Antibody variants against a HicB family antitoxin

The target is a HicB family antitoxin from a type II toxin-antitoxin system of Ligilactobacillus, or possibly one domain of it.

Target sequence: MRKMTYLAVLNNSSNPDDVYTVTFPDVPGTVSEGKGIDQALKNGAEALGLMLYDMDDLPEASDIDEVREKNREAVVRLVAVDLEETCKAVREIG

Starting antibody Fv: VH: EVQLVESGGGLVQPGGSLRLSCAASGFTFSDMWMNWVRQAPGKGLEWVGEIRNKWNSYTTHYAESVKGRFTISRDDSKNSLYLQMNSLKTEDTAVYYCARQRVVEYGGTFISRGFDPWGQGTTVTVSS VL: DIVMTQTPLSLSVTPGQPASISCKSSQSLQNRYGKTLLNWVLQKPGQSPQRLIYELSRRSSGVPDRFSGSGSGTDFTLKISRVEAEDVGVYYCMQTLELPTFGQGTKLEIK

Folding the sequences together gives this model.
Amino acid sequence: MRKMTYLAVLNNSSNPDDVYTVTFPDVPGTVSEGKGIDQALKNGAEALGLMLYDMDDLPEASDIDEVREKNREAVVRLVAVDLEETCKAVREIG
Amino acid sequence: EVQLVESGGGLVQPGGSLRLSCAASGFTFSDMWMNWVRQAPGKGLEWVGEIRNKWNSYTTHYAESVKGRFTISRDDSKNSLYLQMNSLKTEDTAVYYCARQRVVEYGGTFISRGFDPWGQGTTVTVSS
Amino acid sequence: DIVMTQTPLSLSVTPGQPASISCKSSQSLQNRYGKTLLNWVLQKPGQSPQRLIYELSRRSSGVPDRFSGSGSGTDFTLKISRVEAEDVGVYYCMQTLELPTFGQGTKLEIK
């Protein structure tokens, strides 16, 4: 059972038409976007799963209060991923 | 051990033809996408083309600079990749490398894991 | 085609000092699922190229952790925290979002 939760930071200050950019402070290099917060979180969860599913050692999650303090101008949300489901959806070629 | 070995390079006149081979071992060749990359003397790397695996219909793609003159093929029963070069030009002078590409498919999208390994290269010289 | 532009084209570094190589793409290298398909390739003197980093920040097996890749969108960086003599060579960024293209290369020398 590989269900994990990480904090997402959603920002739309530089984006057109209600588009949010999603980053994960504890999982560098995981970036996504979506129109509206709900779609951005969904796309973020998919990106997060694809980043983590083949890692042996998963990153430690930060405290939500610390992340909110560092990102006062952004929306901060918890994102859950099921890495077992991600593994089932991925097909390695080769 | 995973290994790629190119052969077939040599000296050829402009307008001529040459066929390069790449012998693969140590992995399931038939599952992989394969690439040719070249390097002109003193210059950087230039992608030449790719051939995908059987499940992707052996689809090929080429750099514009070689399209219509070069043909990539493979023989999975011999673990071999080929590059047929026709109508050769002096600017085709280079070391030619083959490289394996591993790919992950998710949601109908291919995610490349780069080129690993690369062969040792074979030299093609196109000169009058 | 996606154009890849590297800076600097040549870099001379004292052993033990950090090094940083920039790569800029003509369009985003992020796919629809948030994966960034940028690679770094090293060619040591007299050798064939070797994969260094793939998927933006993932090191190939056997690559020391003093190498790190980062970036987003169109701006990417390879960092070497402490340059060693065996790091000499030419570093290429390469995108694999579409048909592959390489940057011009950055030659790293020891001063």

The site includes helical residues from Glu46 to Tyr53, neighbouring Asp54, the Gly29 to Ser32 stretch, and a terminal segment, Thr86 to Gly94, where Arg91 to Ile93 form a strand. Initially, heavy CDR-H3 pairs with that strand, while light CDR-L1 meets the target's Val31, Glu46 and Leu50.

Antibody residues are marked heavy or light, and unmarked residues belong to the target. Numbering is sequential along each chain. Every binding outcome here is computed from the interface of a predicted structure, and nothing is measured.

1. What does light G34S do in CDR-L1? The modelled interface improves. The glycine only grazes Val31 and Ala47, whereas serine rests against the target's Ser32 and hydrogen-bonds to it. A small polar side chain seems to suit this edge of the site, and the substitution is carried forward.

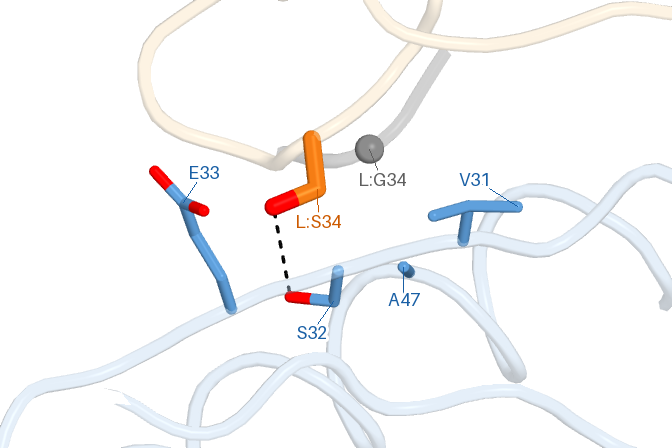
Light G34S is shown with the old residue gray, the new one orange, and target Val31, Ser32, Glu33 and Ala47 blue. Here and below, any dashes link polar atoms that lie close in one sampled model; only those that persist from model to model count as bonds in the text.

2. How does heavy G107L, in CDR-H3, compare with the best design so far? It gives a far better predicted binder and is kept. Glycine has no steady contact, but leucine lies against Glu46. Next door, heavy Tyr106 gains contact with Glu46 and Thr86, plus a hydrogen bond to the Glu46 backbone. Leucine may both cover the glutamate's nonpolar stem and steady the loop.

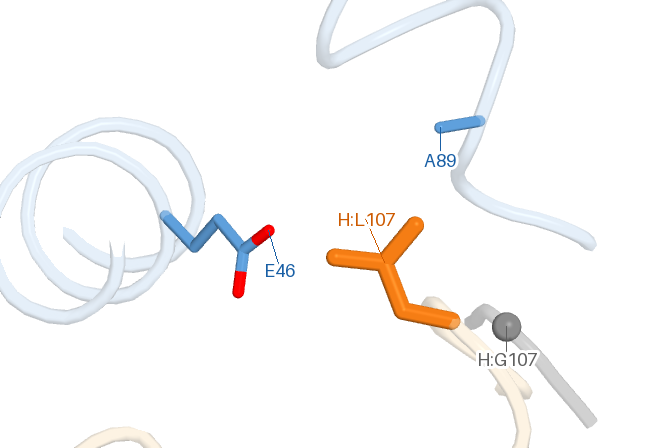
Heavy G107L appears with target Glu46 and Ala89.

3. What follows from heavy V103F/V104I, beside the target strand? The variant is more likely to bind, by the model, and both substitutions stay. Heavy Phe103 preserves backbone pairing and contact with Ile93, while heavy Ile104 reaches Glu92 as well as Val90. Heavy Met32 picks up Ile93, heavy Phe110 loses it, and heavy Ile111 eases away from Leu50. Fuller coverage of the strand may help, but this variant cannot separate the two substitutions.

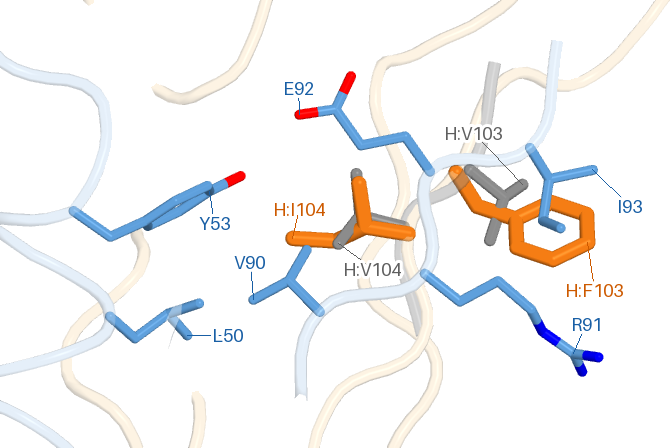
Heavy V103F/V104I is drawn with target Leu50, Tyr53 and Val90 to Ile93.

4. What happens with light Y33T? The modelled interface deteriorates sharply, so tyrosine stays. Its ring lies across Glu46, Ala47 and Leu50, whereas threonine only skims the last two. Heavy Tyr106 also loses its hydrogen bond to the Glu46 backbone. Threonine is probably too short to cover this face of the helix.

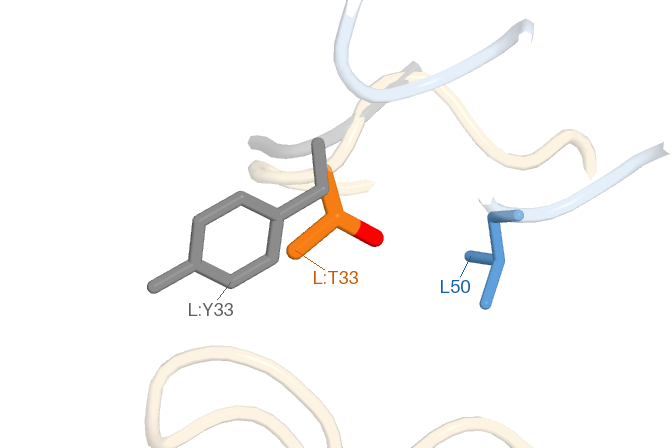
Light Y33T is shown by target Leu50, with the old binder laid onto the new pose.

5. How does heavy M32I/I111F fare? It is a poorer predicted binder and is dropped. In CDR-H1, heavy Ile32 meets Ile93 and Gly94 just as methionine does. In CDR-H3, heavy Phe111 settles against Leu50, which isoleucine hardly reaches. These contacts do not explain the decline.

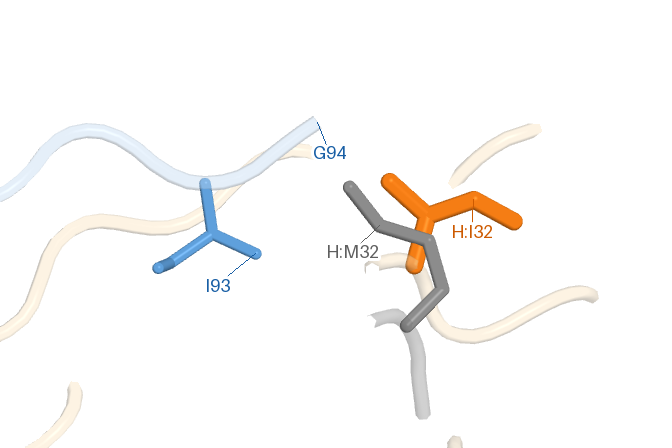
Heavy M32I appears with target Ile93 and Gly94.

6. What is the effect of light K35Y? By the model, this variant is far less likely to bind, and lysine is retained. Either side chain contacts Leu50, but the surroundings shift. Heavy Trp55 gains Arg91, and light Arg32 forms a hydrogen bond to Asn43 and a salt bridge with Glu46. Meanwhile, heavy Ile104 loses Val90 and Glu92, and heavy Arg113 loses its hydrogen bond to Tyr53. The bulky ring may disturb how CDR-H3 sits.

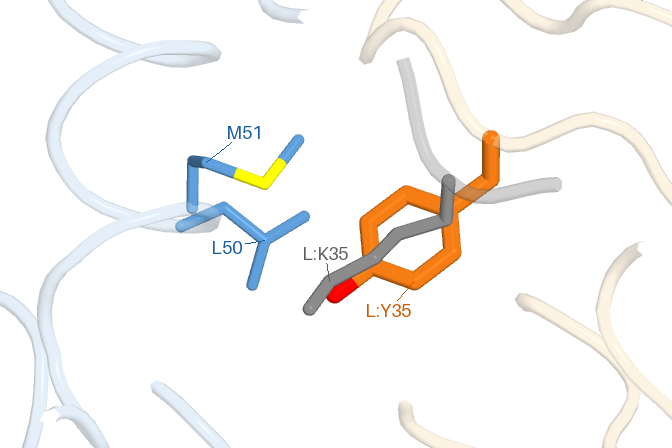
Light K35Y is drawn with target Leu50 and Met51.

7. What comes of pairing heavy Y106K with light R58E? The result is a far poorer predicted binder, which is set aside. In the best design so far, heavy Tyr106 nestles among Glu46, Leu50, Thr86, Ala89 and Val90, and light Arg58 in CDR-L2 forms a salt bridge with Asp54. The variant cannot be placed reliably, so its contacts are unknown. Putting a charge among largely nonpolar neighbours could hurt, as could facing Asp54 with another acid.

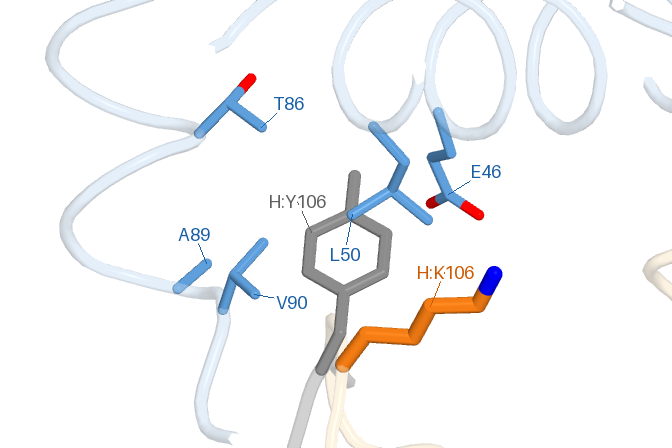
Heavy Y106K is shown with target Glu46, Leu50, Thr86, Ala89 and Val90.

8. And heavy Y106S with light Y33W? Predicted binding becomes much less likely, and neither is kept. Both original tyrosines contact Glu46 and Leu50, while the variant has no dependable bound arrangement. Serine presumably leaves the ring's space empty, but the effect of tryptophan cannot be judged separately.

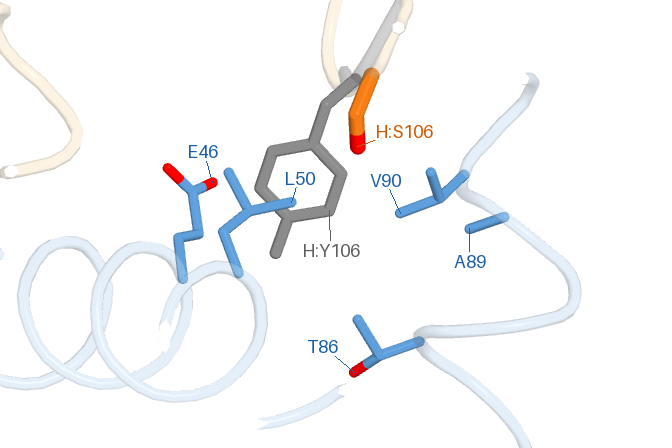
Heavy Y106S appears with target Glu46, Leu50, Thr86, Ala89 and Val90.

9. How does the interface respond to light Y33I/K35L? It deteriorates greatly in the model, and the pair is discarded. Light Ile33 only brushes Glu46 and Leu50, although light Leu35 holds Leu50 and adds Ala47. Heavy Tyr106 loses Thr86 and its bond to the Glu46 backbone, and heavy Leu107 trades Glu46 for Ala89. Light Arg58 gains contact with Met51 and a bond to the Leu50 backbone. As with light Y33T, removing the ring may unsettle CDR-H3, though the leucine could contribute.

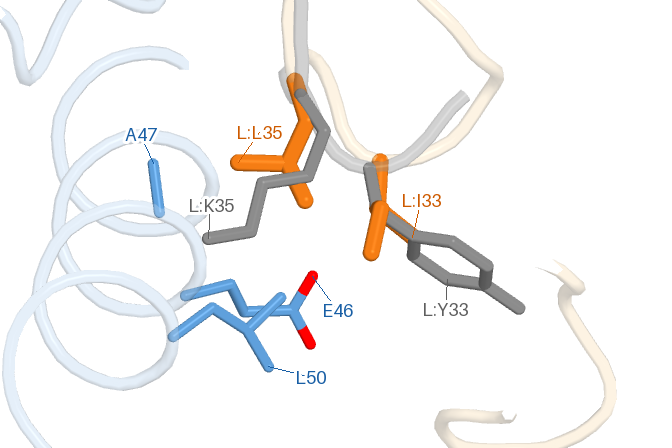
Light Y33I/K35L is shown with target Glu46, Ala47 and Leu50, with the old binder laid onto the new pose.

10. What does heavy Y106R do alone? It makes a much poorer predicted binder, so tyrosine remains. The model finds no trustworthy placement for this variant. Arginine is long and can donate hydrogen bonds, but its flexible, charged side chain probably cannot replace a ring lodged between Leu50 and the terminal segment.

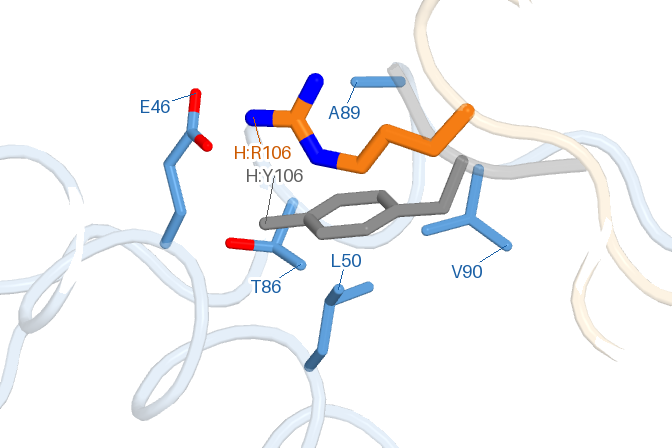
Heavy Y106R is drawn with target Glu46, Leu50, Thr86, Ala89 and Val90.

11. What about heavy Y106I with light K35M? The variant is far less likely to bind, by the model, and is not kept. Both original residues contact Leu50, and the positions of their replacements are uncertain. Hydrophobicity alone may not make up for tyrosine's shape and hydrogen bond, although methionine's share in the loss is unknown.

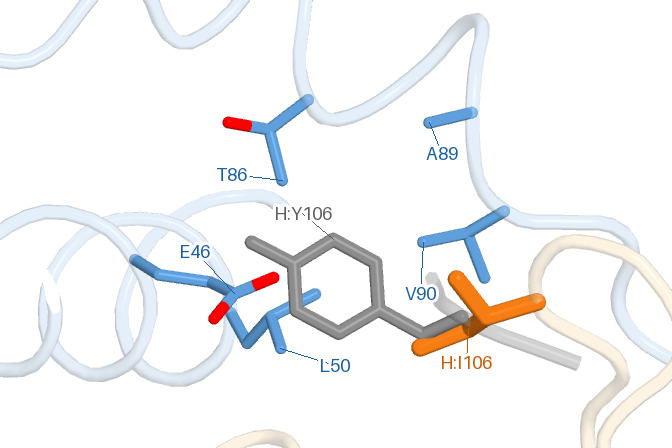
Heavy Y106I appears with target Glu46, Leu50, Thr86, Ala89 and Val90.

12. Where does heavy R102S lead? The modelled interface is about as good as before, and arginine stays. Its hydrogen bond to the Gly94 backbone gives way to simple contact between serine and Gly94, suggesting that this bond at the target's tip adds little.

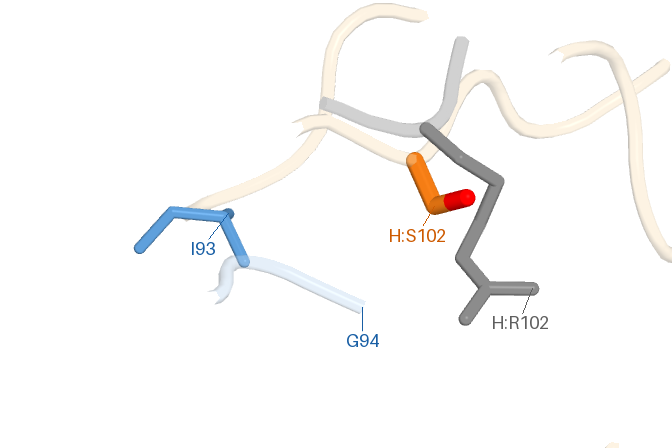
Heavy R102S is shown with target Ile93 and Gly94.

13. How does heavy F103V/F115L compare? Predicted binding is essentially unchanged, and the pair is not adopted. Heavy Val103 keeps the backbone pairing and contact with Ile93, which heavy Phe110 now rejoins. Heavy position 115 has no steady target contact with either side chain. This hints that heavy V104I matters more in variant 3, though it is never tried alone.

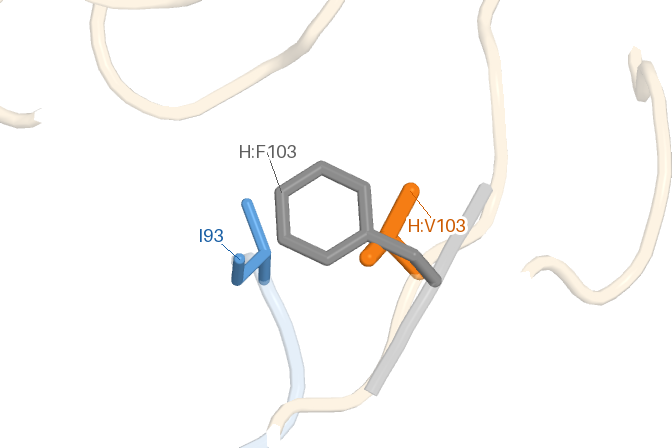
Heavy F103V is drawn with target Ile93.

14. What does heavy F103I bring? The variant is about equally likely to bind, by the model, so phenylalanine remains. Isoleucine preserves the contact and backbone bond with Ile93, and heavy Phe110 again meets that residue. Pairing through the main chain may explain why several hydrophobic side chains serve here.

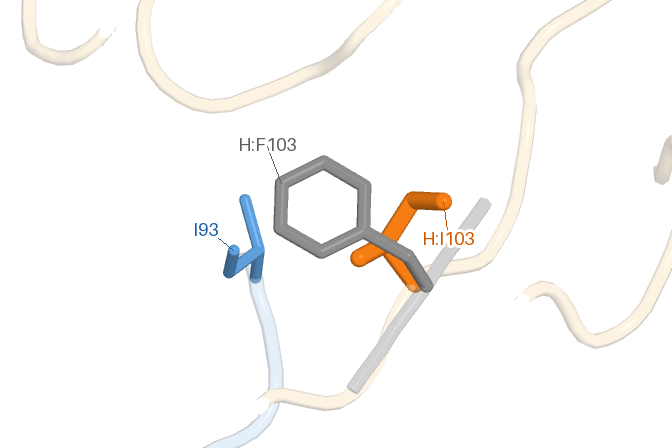
Heavy F103I appears with target Ile93.

15. What results from light Q30V? The modelled interface holds level, and the substitution is left out. Glutamine hydrogen-bonds to the Gly29 backbone, while valine has no polar side-chain group and makes no lasting contact. That bond appears dispensable.

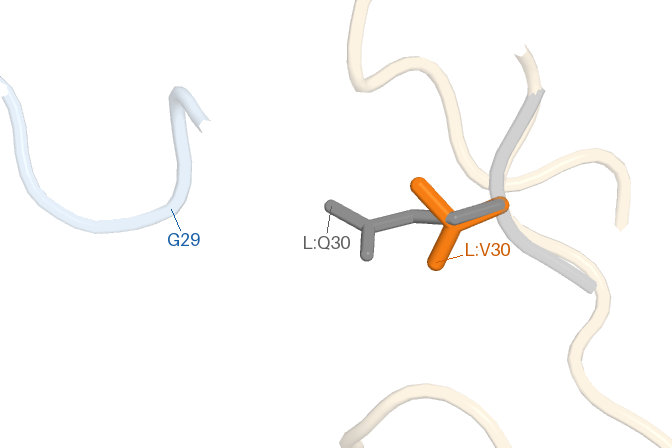
Light Q30V is shown with target Gly29.

16. How does light R32Q turn out? It gives a comparable predicted binder, and the best design so far stands. Arginine and glutamine both make only glancing contact with the target's Val31 and Ser32, so the charge probably contributes little.

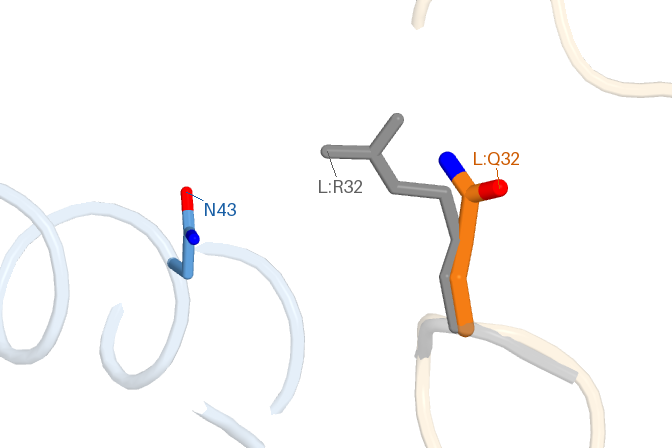
Light R32Q is drawn with target Asn43.

The best design overall is variant 3, carrying light G34S and heavy V103F/V104I/G107L. It is a far better predicted binder than the start, and its interface is modelled with confidence.

Final sequence: VH: EVQLVESGGGLVQPGGSLRLSCAASGFTFSDMWMNWVRQAPGKGLEWVGEIRNKWNSYTTHYAESVKGRFTISRDDSKNSLYLQMNSLKTEDTAVYYCARQRFIEYLGTFISRGFDPWGQGTTVTVSS VL: DIVMTQTPLSLSVTPGQPASISCKSSQSLQNRYSKTLLNWVLQKPGQSPQRLIYELSRRSSGVPDRFSGSGSGTDFTLKISRVEAEDVGVYYCMQTLELPTFGQGTKLEIK

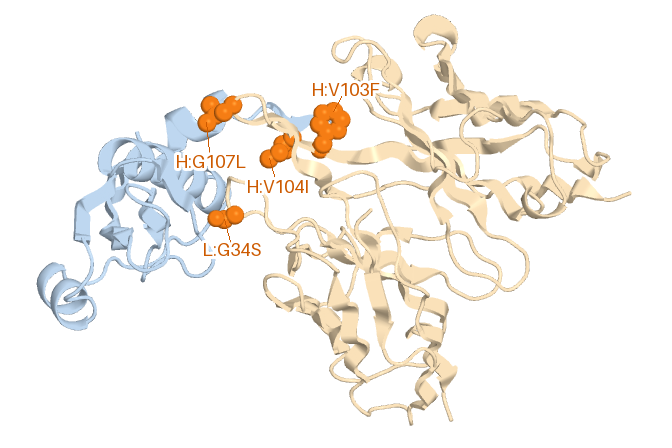
The final complex shows the target in pale blue and the binder in pale orange, with side chains that differ from the start as orange spheres.

Against this target, the predictions favor tyrosine at heavy 106, bridging the Glu46 helix and the terminal segment, and at light 33, covering Glu46, Ala47 and Leu50. They prefer leucine to glycine at heavy 107, and serine to glycine at light 34, where the final model shows contact with Thr30 and a hydrogen bond to the Val31 backbone.

Along the target strand, the favored design pairs the backbones of heavy 103 and 105 with Ile93 and Arg91, and has hydrophobic side chains at heavy 103 and 104. It also keeps salt bridges from heavy Arg113 to Asp54 and Glu92, light Arg58 to Asp54, and heavy Glu105 to Arg91, though no variant isolates their value. Heavy 102 and 103 and light 30 and 32 tolerate the substitutions tried. The predictions argue against small, aliphatic or charged replacements for the two tyrosines, and against a bulky ring in place of light Lys35 beside Leu50.